A methionine near the start of a helix stands out in this site on the lysozyme inhibitor LprI-like N-terminal domain-containing protein from Hyphomicrobiales. The starting design, a 78-residue minibinder, meets it with side chains from two different helices.

Target sequence: MILMKSEQMDQEDFMRLTAFLAFSVLLLAPGAHAEDIIYSDAATAQCLAKASSVDAGEKCIGLSTEKCINANDFGQTSAGMVSCTAHETAFWDKQLNAIYENVMKQAKKLDEGVSGSSIAEALLVMERDWIKYRDARCAFVESQTQGGAMGKTLAAGCRQQTTADQALFLKYAMIAE

Starting binder: MDLYEKLLKKNKKYLKKLKKHGKKDDAEKDAYYLKKFLKKSKDYFKSQSPAFLRMLIKQVDYEMKKLKEETGDDDDDD

Predicted structure:
């Protein structure tokens, strides 16, 4: 019998993956330089505090972005819109990382004493592949304008939407069980 | 008018103004391909957050305002 052993997750791999996710989002954010940006997570965070489902959380996406666009003169420019969008995307990235950590703890507890498939391994694989999917999906969305300035805005919106959707999915996946 | 239809209408108006003023540069290319993408992928755009669609509408409005300032054109086609 020949079985391909699945990749074993350990604590160092988890920590490197988490750090990689946070680092990747931060690298994308610095592309927009506004020294006096008026930005706050408050609109999105307050909306999420009242949400009790994926559908309710979906309504929170973009609220802080919209306030940022309206609060800054540069917010009316393409670069300003991308910058405002990236700031809220960083908020969703922080939410996703925190939720991922909590779901991973639950997955490891559920795996204790269970032989066969691993919830923790499936979660790691999904999140690793999701990063690749997000980057590819948003690159495809950007490409539709053949290198135009609107493509940057489309890509930024795509990254925000996909990051928020993943955070909301993970937030309610283990609770729904 | 829902946000997707408003975005499509505004982008078409912008493209028409760009063509009227002989703007055959990156701006016209940008508006042309956005129109094609909006028309081919209606459901994708309708699935995005309302805030995202409002942001795209504002970006198109901003570009039209810039074009009006550059060309002096005050012509508003309904």
């Amino acid at each position: 019998m020949i079985l391909m052993k699945s990749e074993q997750m350990d604590q160092e791999d988890f920590m490197r993956l988490t750090a990689f996710l946070a680092f990747s989002v931060l690298l994308l954010a610095p592309g927009a330089h506004a020294e006096d940006i008026i930005y706050s997570d408050a609109a999105t965070a307050q909306c999420l505090a009242k949400a009790s489902s994926v559908d309710a959380g979906e309504k929170c996406i973009g609220l802080s972005t919209e306030k940022c666009i309206n609060a800054n003169d540069f917010g009316q420019t393409s670069a300003g819109m991308v910058s405002c969008t990236a700031h809220e995307t960083a908020f969703w990235d922080k939410q996703l990382n925190a939720i991922y950590e909590n779901v991973m703890k639950q997955a490891k507890k559920l795996d204790e004493g269970v032989s066969g498939s691993s919830i923790a391994e499936a979660l790691l694989v999904m999140e690793r592949d999701w990063i690749k999917y997000r980057d590819a999906r948003c690159a495809f969305v950007e490409s539709q304008t053949q290198g135009g300035a609107m493509g940057k805005t489309l890509a930024a919106g795509c990254r925000q939407q996909t990051t928020a959707d993943q955070a909301l999915f993970l937030k309610y996946a283990m609770i729904a069980e | 008018m829902d946000l997707y239809e408003k975005l499509l209408k505004k982008n078409k108006k912008y493209l028409k103004k760009l063509k009227k003023h002989g703007k055959k540069d990156d701006a016209e290319k940008d508006a042309y391909y956005l129109k094609k993408f909006l028309k081919k992928s209606k459901d994708y755009f309708k699935s995005q957050s309302p805030a995202f669609l409002r942001m795209l509408i504002k970006q198109v409005d901003y570009e039209m305002k810039k074009l009006k300032e550059e060309t002096g054109d005050d012509d508003d086609d309904d």

That methionine is the target's M150. All structures and effects here are computed, with outcomes judged by interface scores, and none is measured in an experiment. Each candidate is made from the working design, the best one up to that point.

## Methionine at 51

What does A51M, early in the binder's helix 4, do? Predicted affinity decreases, and the edit is dropped. Alanine rests against the target's G62 and E66, and methionine keeps both while also reaching T65. The added contact does not explain the loss, though a long, flexible side chain may be awkward so close to the target's backbone.

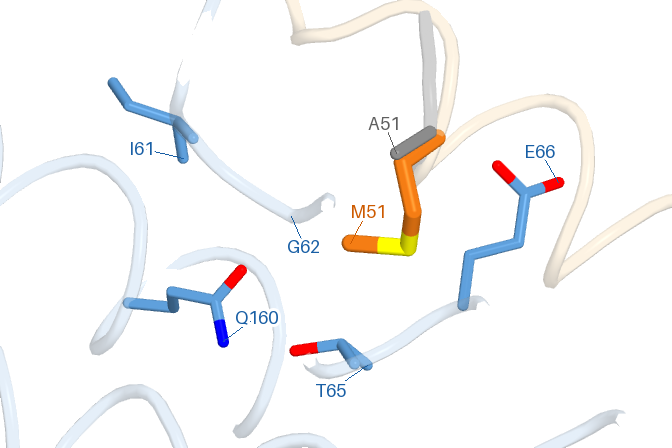
A51M is shown with the old side chain in gray, the new one in orange, and target residues including G62, T65 and E66 in blue. Here and below, any dashes link polar atoms that lie close in one sampled model; the description keeps to bonds found in a majority of the models.

## Aspartate at 44

How does the binder fare with Y44D in helix 3? Predicted affinity is far lower, so tyrosine stays. Its ring lies against the target's V141, whereas the short, charged aspartate finds no lasting partner. Elsewhere, binder Y33 loses target Q146, and binder S49 trades its hydrogen bond with Q161 for one with the backbone of I61. Uncovering the nonpolar valine is probably a major cost.

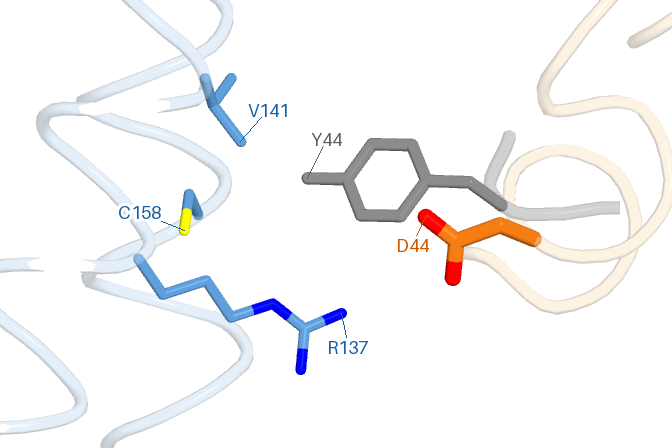
Y44D appears beside target residues R137, V141 and C158.

## Glutamate at 54

What follows from reversing a charge in helix 4 with R54E? This candidate is inferior by the score and is set aside. Arginine forms a salt bridge with the target's E66, while glutamate holds no steady contact. The edit removes an attraction and probably adds repulsion between the acids.

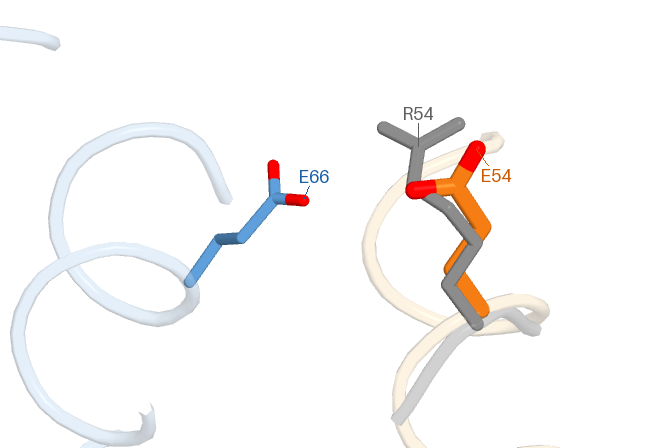
R54E is drawn with the target's E66.

## Tyrosine at 54, glutamate at 55

What happens when helix 4 takes R54Y and M55E together? Predicted affinity decreases sharply, and neither edit is kept. Tyrosine gives up the salt bridge to target E66. Glutamate still touches methionine's partners on the target, I69, M81 and T153, and adds a hydrogen bond to T85, while binder F52 gains T153. Those gains may not repay placing a charge among largely nonpolar neighbors, but the share due to each edit is unknown.

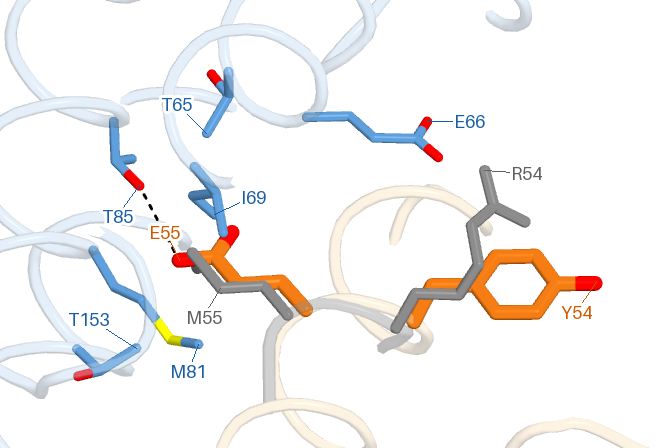
R54Y and M55E are shown among target residues E66, I69, M81, T85 and T153.

## Leucine at 59

How does Q59L, further along helix 4, compare? Predicted affinity increases, and this candidate becomes the working design. Glutamine hydrogen-bonds to the target's S78 and T153 and also lies against M81 and M150. Leucine loses the hydrogen bonds but stays against S78 and both methionines. Binder M55 and L56 also lose T153, while binder Q48 picks up target Q161. A plausible reading is that a spot flanked by methionines suits a hydrocarbon better than an amide, which must shed water to enter.

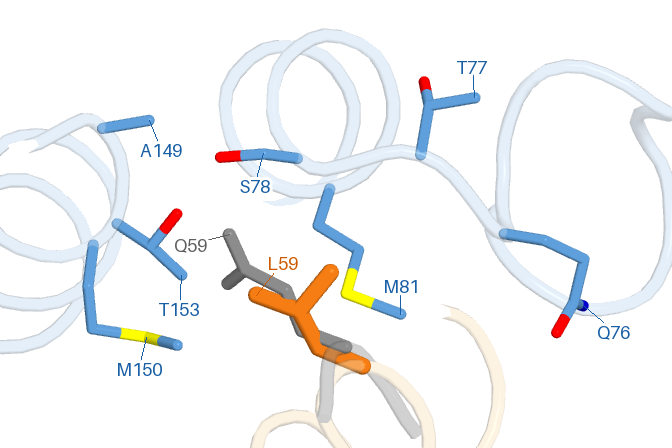
Q59L is seen with target residues S78, M81, M150 and T153.

## Leucine at 58

What does the same residue do next door, as K58L? Predicted affinity is essentially unchanged, and the working design keeps lysine. A hydrogen bond to the target's N70 gives way to glancing contacts with I69, Q76 and M81. Either that bond is worth little or the new contacts offset its loss.

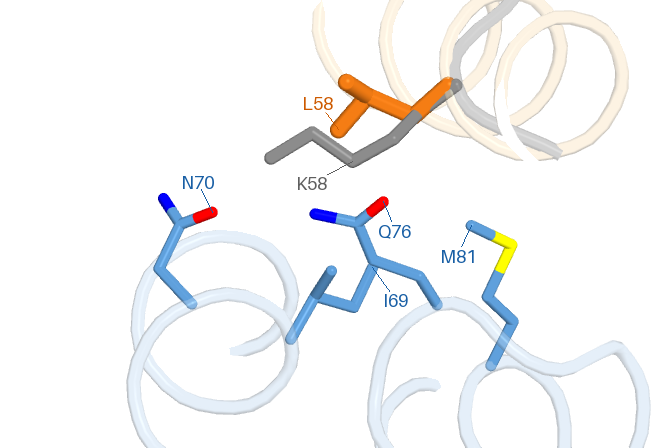
K58L is drawn near target residues I69, N70, Q76 and M81.

## Glutamine at 59, lysine at 64

Where do L59Q and M64K, both in helix 4, leave the binder? Predicted affinity is lower, so both are discarded. Glutamine recovers its hydrogen bonds to target S78 and T153, and position 64 has no steady target contact with either side chain. The result agrees with the earlier preference for leucine at 59, although M64K could also contribute.

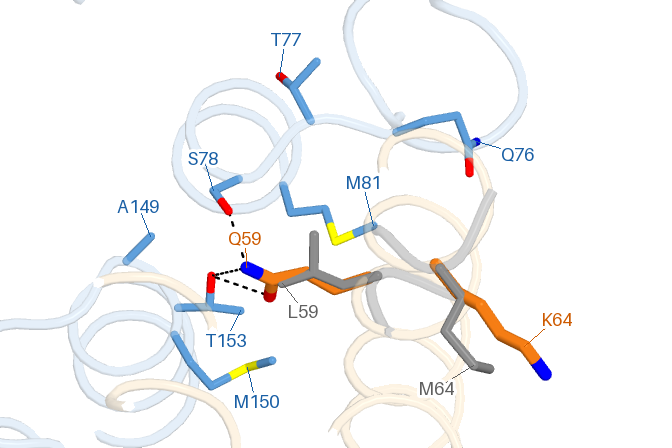
The L59Q and M64K candidate is shown with target residues S78, M81, M150 and T153.

## Isoleucine at 59

Does swapping leucine for its isomer, L59I, matter? Predicted affinity decreases, and leucine remains. Isoleucine keeps the target's M81 and M150 but touches T153 in place of S78, and binder Q48 loses target Q161. Since both side chains are nonpolar and equal in size, shape is the likely cause. Isoleucine branches next to the backbone, which alters its fit and is generally less favorable in a helix.

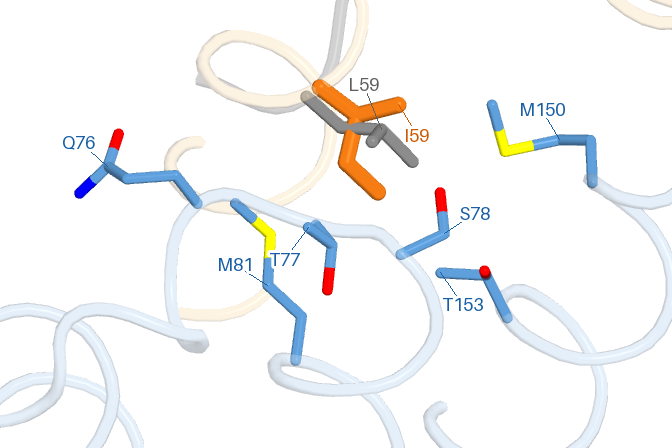
L59I appears with target residues S78, M81, M150 and T153.

## Histidine at 37, threonine at 49

What comes of pairing F37H in helix 2 with S49T in the loop before helix 4? The pair is far inferior by the score and is not carried forward. Phenylalanine covers the target's V141, Q144 and L154, while histidine keeps only Q144, hydrogen-bonding to its backbone. Threonine stays against target I61 but lacks the bond from serine's backbone to Q161. Binder Y33 gains a hydrogen bond to target Q146. Lost nonpolar cover and a disturbed loop could each be responsible.

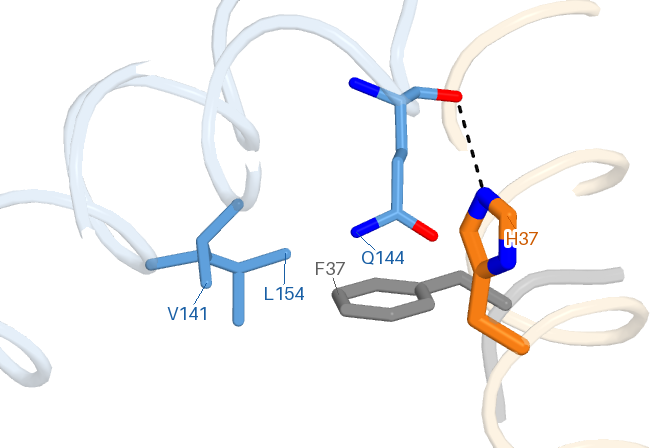
F37H is shown with target residues V141, Q144 and L154.

## Phenylalanine at 34, lysine at 63

What is the effect of L34F in helix 2 together with E63K in helix 4? Predicted affinity is higher, and both edits join the working design. Phenylalanine meets the target's M150 and L154, as leucine does just before the edit. Lysine grazes M150, where glutamate has no steady contact. Binder D30 gains target A149, and binder Q48 loses target Q161. The larger ring may fill the nonpolar space more fully, or the charge reversal may help, and neither edit is tested alone.

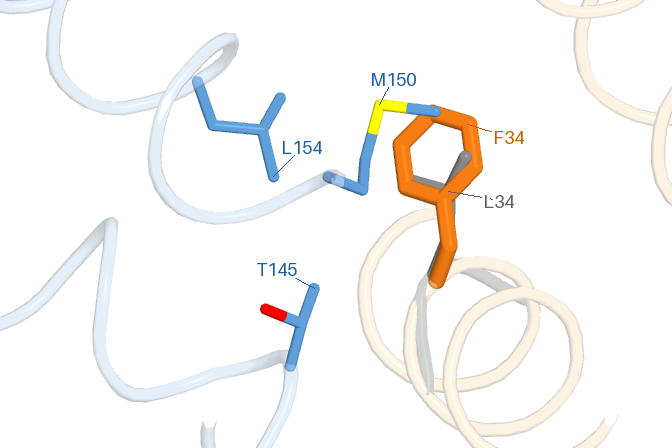
L34F is drawn beside target residues T145, M150 and L154.

## Serine at 30

How does the design respond to D30S in helix 2? Predicted affinity decreases, so aspartate is retained. It sits against target G148, A149 and M150 and hydrogen-bonds to the backbone of the latter two. Serine only brushes T145, G147 and M150. Backbone NH groups at the start of a helix are natural partners for a carboxylate, and serine probably lacks the reach and charge to cap them.

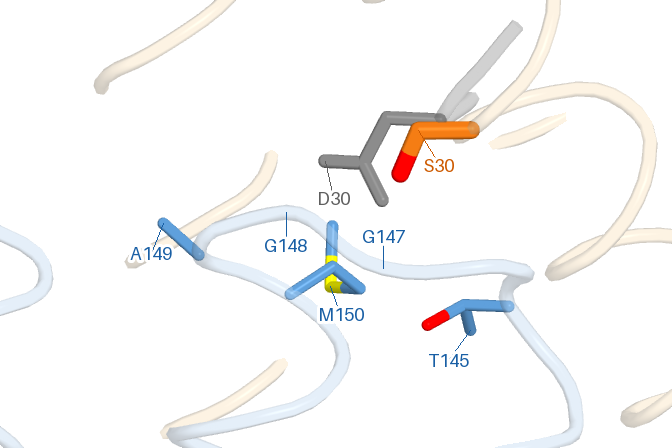
D30S is seen with target residues T145, G147, G148, A149 and M150.

## Isoleucine at 62

What changes with Y62I in helix 4? The candidate is about level by the score, and tyrosine stays. The ring contacts the target's Q76 and T77, while isoleucine reaches only Q76. Binder K58 meanwhile settles against target I69 and M81 and hydrogen-bonds to Q76, which may compensate.

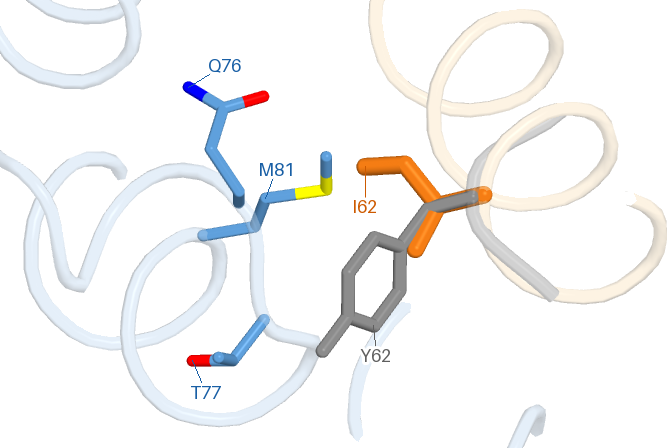
Y62I appears near target residues Q76, T77 and M81.

## Isoleucine at 37

What does F37I do in helix 2? Predicted affinity is lower, and the working design keeps phenylalanine. Isoleucine holds on to target Q144 and L154 but loses V141. Binder L59, which by now touches target T153, loses that contact too. Histidine also misses V141, suggesting that this position calls for a side chain both broad and nonpolar.

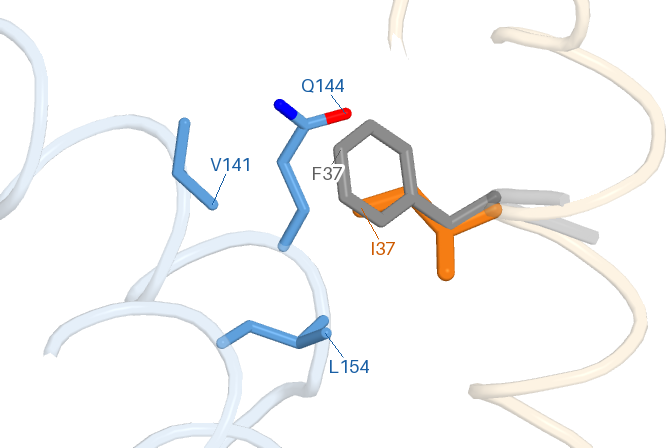
F37I is drawn with target residues V141, Q144 and L154.

## Valine at 51

How does A51V in helix 4 turn out? It is inferior by the score, and alanine stays. In the working design alanine touches only target G62. Valine adds E66, but nearby binder S49 loses target I61 and its backbone hydrogen bond to Q161. Taken with A51M, this suggests that extra bulk hinders a close approach to the target.

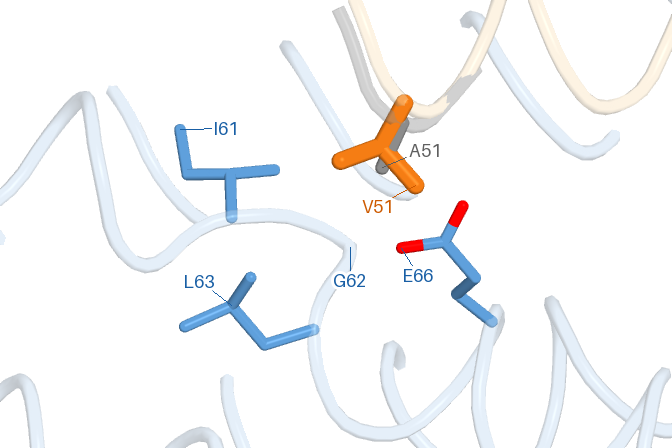
A51V is shown beside target residues I61, G62, L63 and E66.

## Glycine at 58, tyrosine at 59

What do the adjacent helix 4 edits K58G and L59Y produce? Predicted affinity decreases greatly, and both are rejected. Glycine loses the hydrogen bond to target N70 and only skims Q76 and M81. Tyrosine keeps target S78, M81 and M150 but loses T153, and binder D30 no longer rests against A149. The ring may be too large for leucine's place, and glycine may loosen the helix, but their effects cannot be separated.

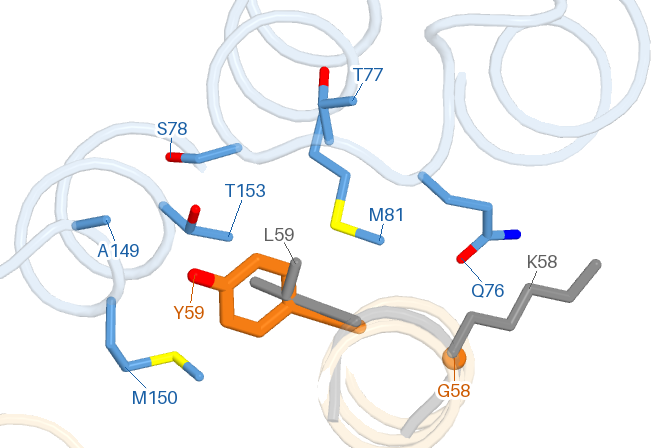
K58G and L59Y appear with target residues Q76, S78, M81, M150 and T153.

## What the predictions favor

The best design carries L34F, Q59L and E63K, and its predicted affinity is far higher than that of the start.

Final binder: MDLYEKLLKKNKKYLKKLKKHGKKDDAEKDAYYFKKFLKKSKDYFKSQSPAFLRMLIKLVDYKMKKLKEETGDDDDDD

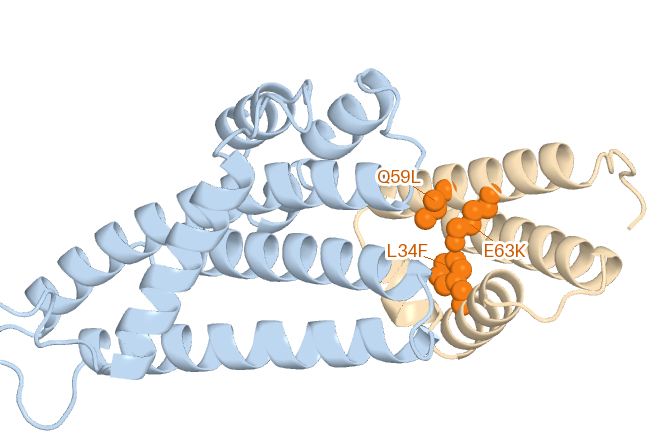
The whole final complex is shown with the target in pale blue, the binder in pale orange, and the side chains from L34F, Q59L and E63K as orange spheres.

The predictions favor a nonpolar binder face over the target's M81, V141, M150 and L154. On the binder, that means leucine at 59, phenylalanine at 37 and tyrosine at 44, with F34 supported only in combination with K63. Binder M55 also belongs to this face, as do the untested F45, F52 and L56.

Around it, the predictions favor aspartate at 30 for the backbone of target A149 and M150, arginine at 54 for target E66, and a small alanine at 51 against target G62. Binder positions 58 and 62 appear more tolerant, accepting leucine and isoleucine respectively. The computed results argue against bulk at 51, an acid at 44 or 54 and possibly 55, a smaller side chain at 37, and glutamine, isoleucine or possibly tyrosine at 59.